# Nanobody design notes: Lasso peptide biosynthesis B2 protein

The target is the Lasso peptide biosynthesis B2 protein from Actinomycetes, or possibly one domain of it. The binder is a nanobody (VHH) of 112 residues, numbered sequentially along the chain.

Target sequence: MPEPGATDRSRGESFLARLSVGVAFILCLLPPRLLRSTMRVVVSGGKRPTPERAERYRTLVVSVSTLCAGEGCLPRSVASATLARLHGHGLTWCTGIREQPFLAHAWVEVDRTPVGEVTSLEGLRVMLRAAPRYDAAVGELRS

Starting nanobody: EVQLVESGGGLVQAGGSLRLSCVASGIFARNQQQAWYRQPPGNERDWVATIFMDAEYYADSVKGRFTVSRDNAKNTLYLQMNSLEPEDTATYYCWDSDIKIWGQGTLVTVSS

Predicted complex (target, then binder):
């Protein structure tokens, strides 16, 4: 599902967003297990952003890439996490599916809350997840 | 401009098999999501199968009978259809997350 992208941004923000998208296109060529391992490294040391900052990163990515504004949820999610990390922040990176009705999706979260998703993600079963250390300690000890 | 061209359709008796192909002028692997849809005569386009991040997903009506696959070297998406039933009669379309225009599709007719 395409997402329209309109935002006010500086030249520095545009540069970092375009760089993050470029990196994302390269990373999305990796096999899924390697992509997940790479994303764990990308997000792990980042600090917790405010929800507003997290939405800003996703909005910037959408504003510079028509694929990321549209059907390209995987590069959008990877680019958003990358851009956040360039600013010292970590977003949780997720992929998932829902079978009825079918949906395959990739997104980013802060504190288990999807960032900037227009469509409800209820019913999605998470397939891959890479979380920053600040979030992993809360959720990983006993599961 | 990237375009999708579906092929391999035809007339087959119930219980038979066909393999559909979809060739794109662009790179499938970058987006990591490709799918097959079908439109039965006089009906809406229905989802059939998806490859997402090298994992395969199928509509309930085709599970166990259809197999979706991708050959990245040939930039080709395939749909192997076995144990065909008359209800599988439809025009089949491929889809890629980067491509915004449906092709003409390839017609599959399954006779009883």
């Amino acid at each position: 599902m395409p997402e329209p992208g309109a935002t006010d941004r500086s030249r520095g923000e545009s540069f970092l967003a375009r760089l993050s998208v470029g990196v994302a296109f390269i990373l999305c060529l990796l096999p899924p297990r390697l992509l997940r391992s790479t994303m764990r490294v990308v997000v792990s040391g980042g600090k917790r952003p405010t929800p507003e900052r997290a939405e800003r990163y996703r909005t910037l990515v959408v504003s510079v890439s028509t694929l990321c504004a549209g059907e390209g949820c995987l590069p959008r999610s990877v680019a958003s996490a990358t851009l956040a990390r360039l600013h010292g922040h970590g977003l949780t990176w997720c992929t998932g599916i829902r079978e009825q009705p079918f949906l395959a999706h990739a997104w980013v979260e802060v504190d288990r809350t999807p960032v900037g998703e227009v469509t409800s993600l209820e019913g999605l079963r998470v397939m891959l997840r890479a979380a920053p250390r600040y979030d992993a300690a809360v959720g990983e000890l006993r599961s | 401009e990237v375009q999708l061209v579906e092929s391999g359709g035809g007339l087959v008796q119930a219980g038979g098999s066909l393999r559909l192909s979809c060739v794109a002028s662009g790179i499938f692997a970058r987006n990591q999501q490709q799918a097959w849809y079908r439109q039965p005569p006089g009906n809406e386009r229905d989802w059939v199968a998806t490859i997402f991040m090298d994992a395969e997903y199928y509509a309930d009506s085709v599970k166990g009978r259809f197999t979706v696959s991708r050959d990245n070297a040939k930039n080709t998406l395939y749909l192997q259809m076995n144990s065909l039933e008359p209800e599988d009669t439809a025009t089949y379309y491929c889809w890629d997350s980067d491509i915004k225009i449906w092709g003409q599709g390839t017609l599959v007719t399954v006779s009883s």

All structures and outcomes here are computed, not measured: each reported effect rests on how a structure prediction model scored the interface.

## The site

The predicted site on the target is largely greasy. Helices supply F25, I26, C28, L29, P32, L35, L67, L74 and P75, and strands add W93, I97, L103, A104 and H105, among others. F102 sits in a loop nearby. Charge is sparse, with E71 the acidic residue at the centre of the site.

In the starting model, the nanobody's CDR2 did most of the work. F52 lay against target T95, A104 and H105, M53 against P32 and L74, and Y57 against I97 and F102. D54 also touched P32. From CDR1, Q32 rested on L74. The framework contributed W47 on F102, a hydrogen bond from D60 to Q100, and a salt bridge from K63 to E99. CDR3 had little steady contact.

## D98I

D98 sits in CDR3, where its acidic side chain only grazed target L67. Changing it to isoleucine gave a candidate that ranked higher than the start and became the current lead. I98 now packed firmly against L67, and neighbouring K100 settled on E71, while F52 lost its contact with H105. The likely reason is polarity: a greasy side chain suits a leucine better than a charged one does.

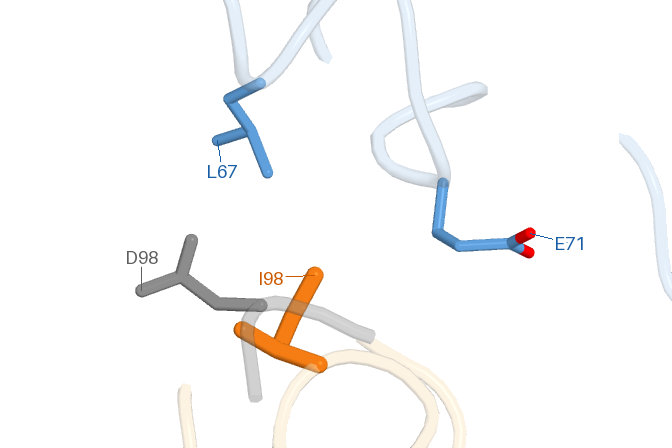
The D98I mutation, with the old side chain in gray, the new one in orange, and target residues L67 and E71 in blue. Each close-up shows one of several predicted models, with close polar atoms joined by dashes; the text goes by what most predictions agree on, which may be fewer bonds.

## Q33F + Y57F

This candidate paired a CDR1 mutation with one in CDR2, and the modelled interface deteriorated, so the lead stayed as it was. Q33 had brushed F102 and A104; F33 packed on A104. Y57 had rested on I97 and F102, whereas F57 touched I97 and M127. The whole pose shifted, and hydrogen bonds from N31 to the backbone of C28 and L30 gave way to others from R30 and Q32. With so much moving at once, the contacts do not show which mutation was at fault.

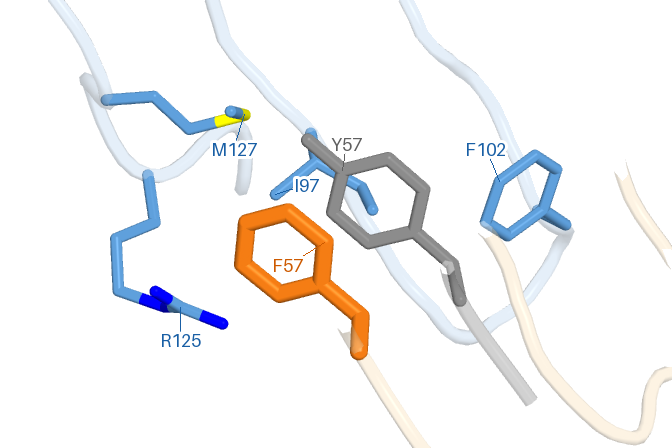
The Y57F mutation beside target residues I97, F102, R125 and M127.

## Q32L + K100N

Here a CDR1 glutamine became leucine and a CDR3 lysine became asparagine. Computed binding went up, and the pair was carried forward as the new lead. In the previous lead, Q32 had no steady contact with the target; L32 packed on C28, P32 and L74. N100 kept the contact with E71 that K100 had made. M53 also reached L35, and I98 reached F25. A greasy side chain at position 32 probably suits this nonpolar patch, though the two mutations were not tested apart.

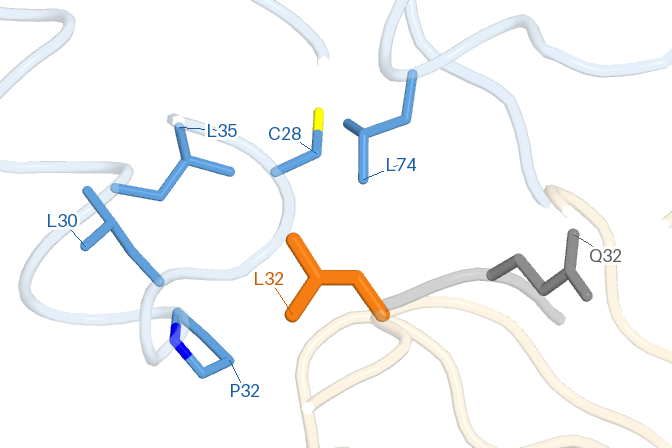
The Q32L mutation beside target residues C28, L30, P32, L35 and L74.

## R30S + Y57F

Position 30, in CDR1, went from arginine to serine, while Y57 again became phenylalanine. The pair is predicted to be harmless: it scored about level with the lead, which was kept. R30 had only skimmed C28, L29, L30 and P31, and S30 skimmed C28 and L29. F57 held I97 and F102 and added M127. I98 lost F25, while F52 gained M127. Little of substance changed at either mutated position, which fits the flat result.

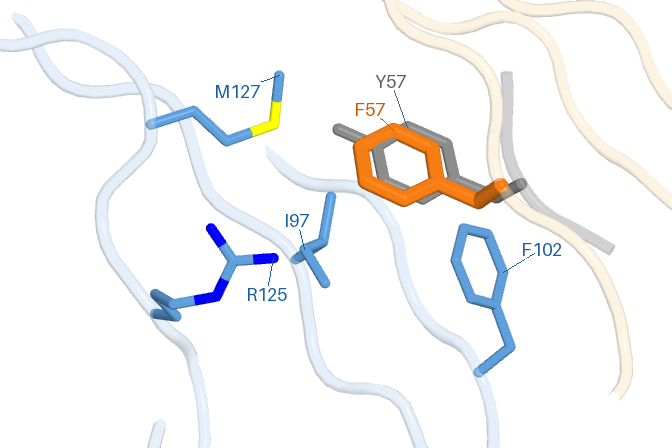
The Y57F mutation beside target residues I97, F102, R125 and M127.

## R30M + L32A

Both mutations fell in CDR1, and together they are predicted to be damaging. The lead was unchanged. M30 grazed C28 and L29 much as R30 had. A32 lost all the steady contacts that L32 had made with C28, P32 and L74, and I98 let go of F25. Alanine is probably too small to fill the space leucine had occupied, although the share owed to R30M is unknown.

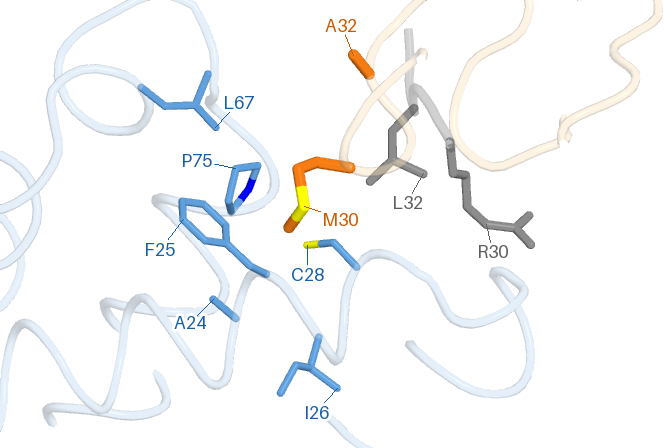
The R30M and L32A mutations, with the old binder laid onto the new pose, beside target residues A24, F25, I26, C28, L67 and P75.

## F52T + N100S

One mutation shortened a CDR2 phenylalanine to threonine, and the other trimmed a CDR3 asparagine to serine. This candidate ranked far lower than the lead, which stayed in place. F52 had packed on T95 and A104, and N100 on E71. With both replaced, the model could not place the nanobody with confidence, so no new contacts can be read. Losing a large aromatic from the middle of CDR2 is a plausible cause, but N100S was never separated from it.

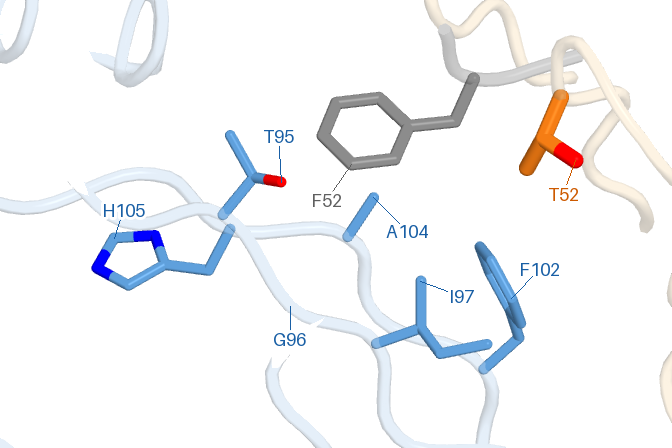
The F52T mutation beside target residues T95, G96, I97, F102, A104 and H105.

## S97R + I99H

Two CDR3 residues changed here, and the modelled interface improved, making this the new lead. S97 had barely met L67 and E71. R97 packed on E71, formed a salt bridge with it, and hydrogen-bonded to the backbone of A104. I99 had no steady contact, and H99 only skimmed L67. I98 gained G72, while L32 lost C28 and F52 lost T95. Opposite charges meeting at E71 offer the simplest explanation, with the part played by H99 unresolved.

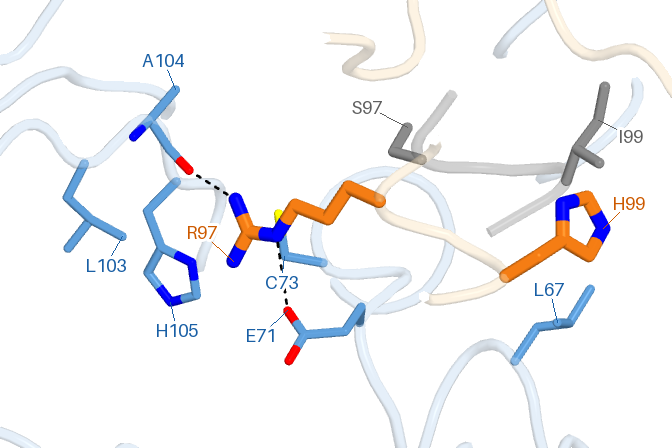
The S97R and I99H mutations beside target residues L67, E71, C73, L103, A104 and H105.

## L32F + N100Y

A CDR1 leucine became phenylalanine and a CDR3 asparagine became tyrosine. Computed binding went down sharply, and the lead remained. F32 kept L74 and added P75, but Y100 only brushed E71, where N100 had packed. I98 also lost F25 and G72. The added bulk may have disturbed the neighbouring CDR3 contacts, but the model does not say which of the two aromatics was responsible.

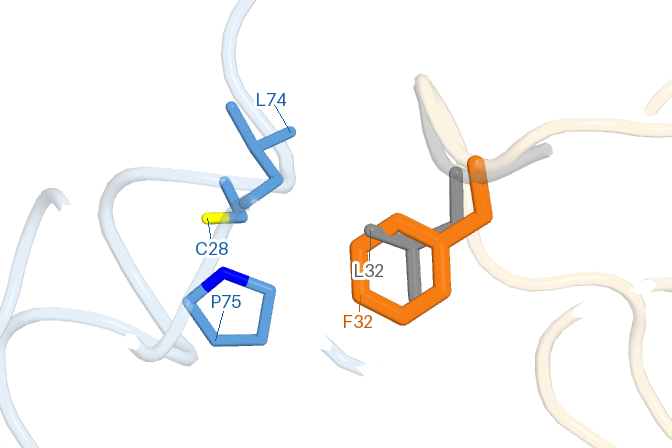
The L32F mutation beside target residues C28, L74 and P75.

## L32F + I98Y

Phenylalanine returned at position 32, this time with tyrosine in place of I98 in CDR3. The candidate ranked lower, and the lead did not change. F32 touched L67 and P75 but not L74. The larger loss was at position 98: I98 had packed on F25, L67, G72 and P75, and Y98 kept only L67. Tyrosine's size and polar hydroxyl perhaps fit this greasy spot poorly.

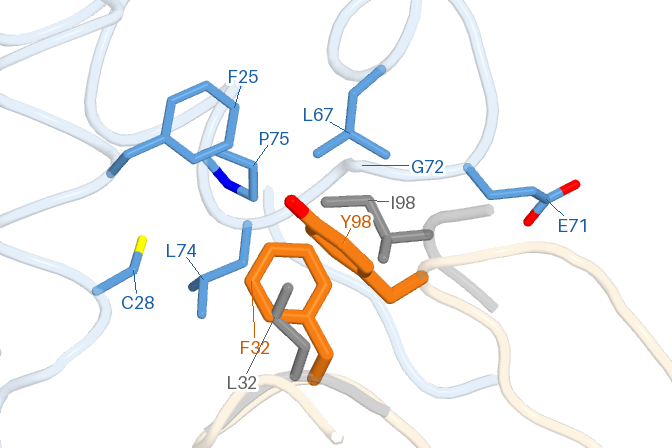
The I98Y and L32F mutations beside target residues F25, C28, L67, E71, G72, L74 and P75.

## R30N + I98F

This candidate put asparagine at position 30 in CDR1 and phenylalanine at position 98 in CDR3. It is predicted to be harmful, and the lead was retained. N30 grazed C28 and L29, just as R30 had. F98 held F25 and P75 but gave up L67 and G72. Elsewhere F52 regained T95, and D54 formed a salt bridge with target R36, yet these gains did not rescue the score. F98 is as greasy as isoleucine, so its different size and shape may matter more than polarity.

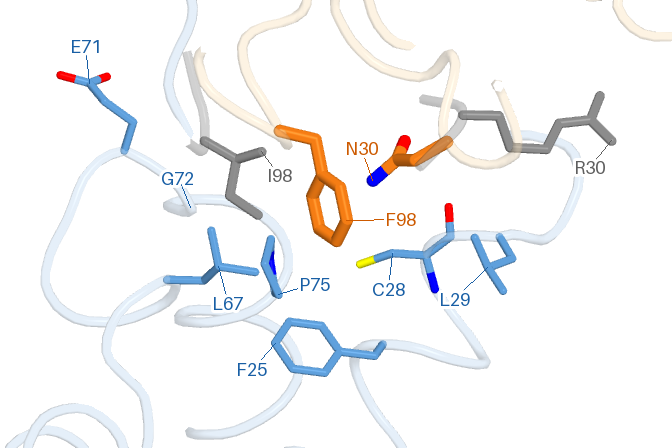
The I98F and R30N mutations beside target residues F25, C28, L29, L67, E71, G72 and P75.

## F52L + D54S

Two CDR2 residues were altered: phenylalanine to leucine, and aspartate to serine. The modelled interface deteriorated badly, and the lead stood. F52 had packed on A104 and D54 on P32; afterwards the nanobody had no reliable placement. Leucine is greasy but not aromatic and is smaller than phenylalanine, which may be why it could not stand in, though D54S could have contributed.

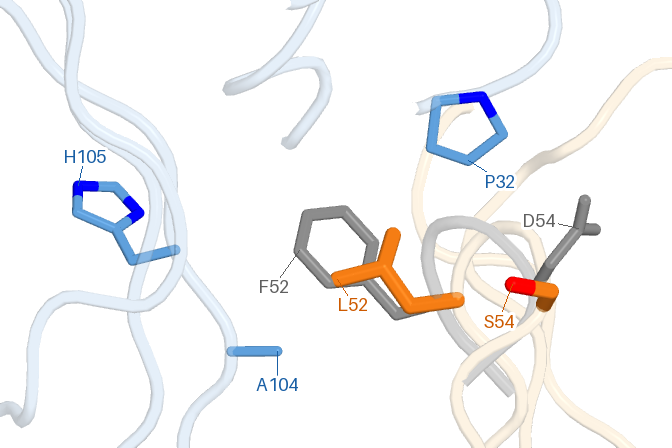
The F52L and D54S mutations, with the variant laid onto the earlier design's pose, beside target residues P32, A104 and H105.

## N31Q + R97V

A CDR1 asparagine was lengthened to glutamine while the CDR3 arginine became valine. The pair is predicted to be severely damaging, so nothing was carried forward. N31 had hydrogen-bonded to the backbone of C28 and L30, and R97 had held E71 and the backbone of A104. Without them, the predicted pose was no longer trustworthy. Valine carries no charge to pair with E71, which probably hurt, but N31Q cannot be cleared of blame.

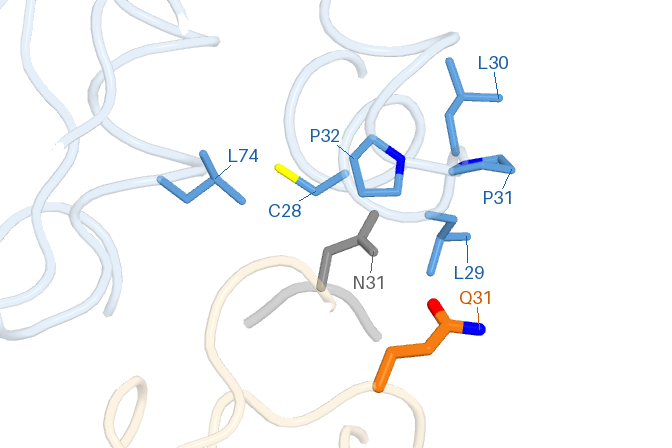
The N31Q mutation, with the variant laid onto the earlier design's pose, beside target residues C28, L29, L30, P31, P32 and L74.

## R30S + Q33D

Both mutations were in CDR1: serine returned at position 30, now with aspartate at position 33. Together they are predicted to be advantageous, and this candidate became the new lead. S30 hydrogen-bonded to the backbone of C28, where R30 had only grazed the target. Q33 lost its hydrogen bond to the backbone of A104, and D33 merely skimmed C73 and L74. The pose shifted: L32 gained C28 and P32, and F52 gained L74, while N31 lost its hydrogen bonds and I98 lost L67. These mixed changes do not clearly explain the gain.

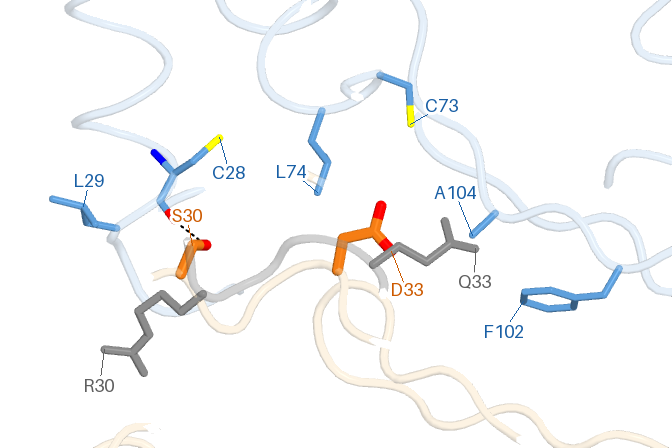
The R30S and Q33D mutations beside target residues C28, L29, C73, L74, F102 and A104.

## Y57F

Tested alone in CDR2, this mutation is predicted to be tolerated, landing about level with the lead, which was kept. F57 packed on I97 and F102 exactly as Y57 had. The ring seems to supply what the site uses here, with the hydroxyl adding little.

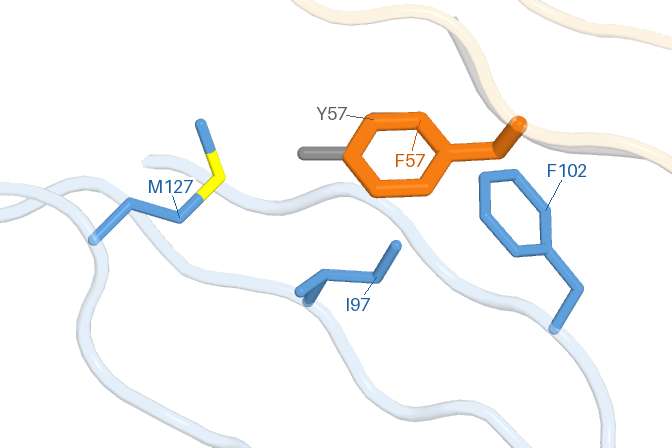
The Y57F mutation beside target residues I97, F102 and M127.

## R97F

This single CDR3 mutation replaced arginine with phenylalanine, and the candidate ranked far lower, leaving the lead in place. R97 had packed on E71, paired with its charge, and hydrogen-bonded to the backbone of E71 and A104. With F97, the model found no dependable pose. An uncharged ring cannot form the salt bridge, which probably accounts for much of the fall.

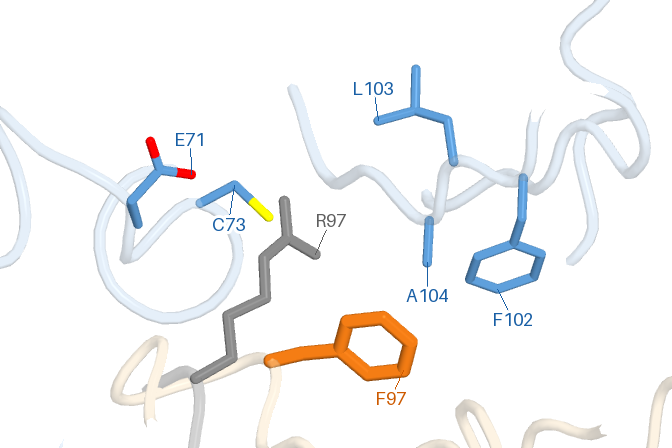
The R97F mutation beside target residues E71, C73, F102, L103 and A104.

## Overall best

The best design is the R30S + Q33D candidate, which also carries Q32L, S97R, D98I, I99H and K100N. It ranked far higher than the start, with a confidently predicted interface.

Final nanobody: EVQLVESGGGLVQAGGSLRLSCVASGIFASNLDQAWYRQPPGNERDWVATIFMDAEYYADSVKGRFTVSRDNAKNTLYLQMNSLEPEDTATYYCWDRIHNIWGQGTLVTVSS

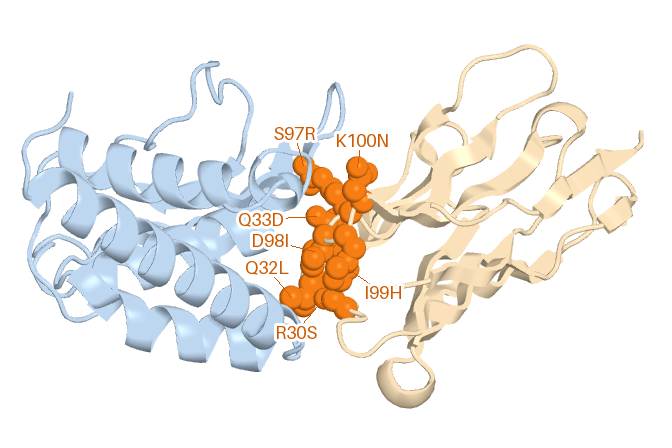
The whole final complex, with the target in pale blue, the binder in pale orange, and side chains that differ from the start as orange spheres.

## What this target wants from a binder

The predictions favor a greasy surface built around one well-placed positive charge. The clearest single result is at position 97, where arginine meets target E71. Replacing it with phenylalanine alone was severely damaging, and valine failed as well, alongside N31Q.

Position 98 favors isoleucine, set among F25, C28 and P75 in the final model. Aspartate ranked lower there, as did tyrosine and phenylalanine, though each of those aromatics came with a second mutation. Position 32 favors leucine against C28, P32 and L74. Alanine and phenylalanine both appeared only in weaker candidates, again never alone.

In CDR2, the predictions favor keeping F52, which spans L74, T95, A104 and H105. Threonine and leucine each coincided with a collapse, but always with a partner mutation. Position 57 needs an aromatic ring against I97 and F102, and tyrosine and phenylalanine serve about equally. M53 on P32, L35 and L74, together with W47 and T50 on F102, completes the contact surface, but none of these three was varied.

Other lessons are looser. Serine at position 30 looks acceptable, and aspartate at 33 came with a gain that the contacts do not explain. Asparagine at 100 was present in every lead after it appeared, while serine and tyrosine there came only in much weaker pairs. What the predictions most advise against is removing the charge at 97, shrinking F52, or putting a bulkier aromatic at 32 or 98.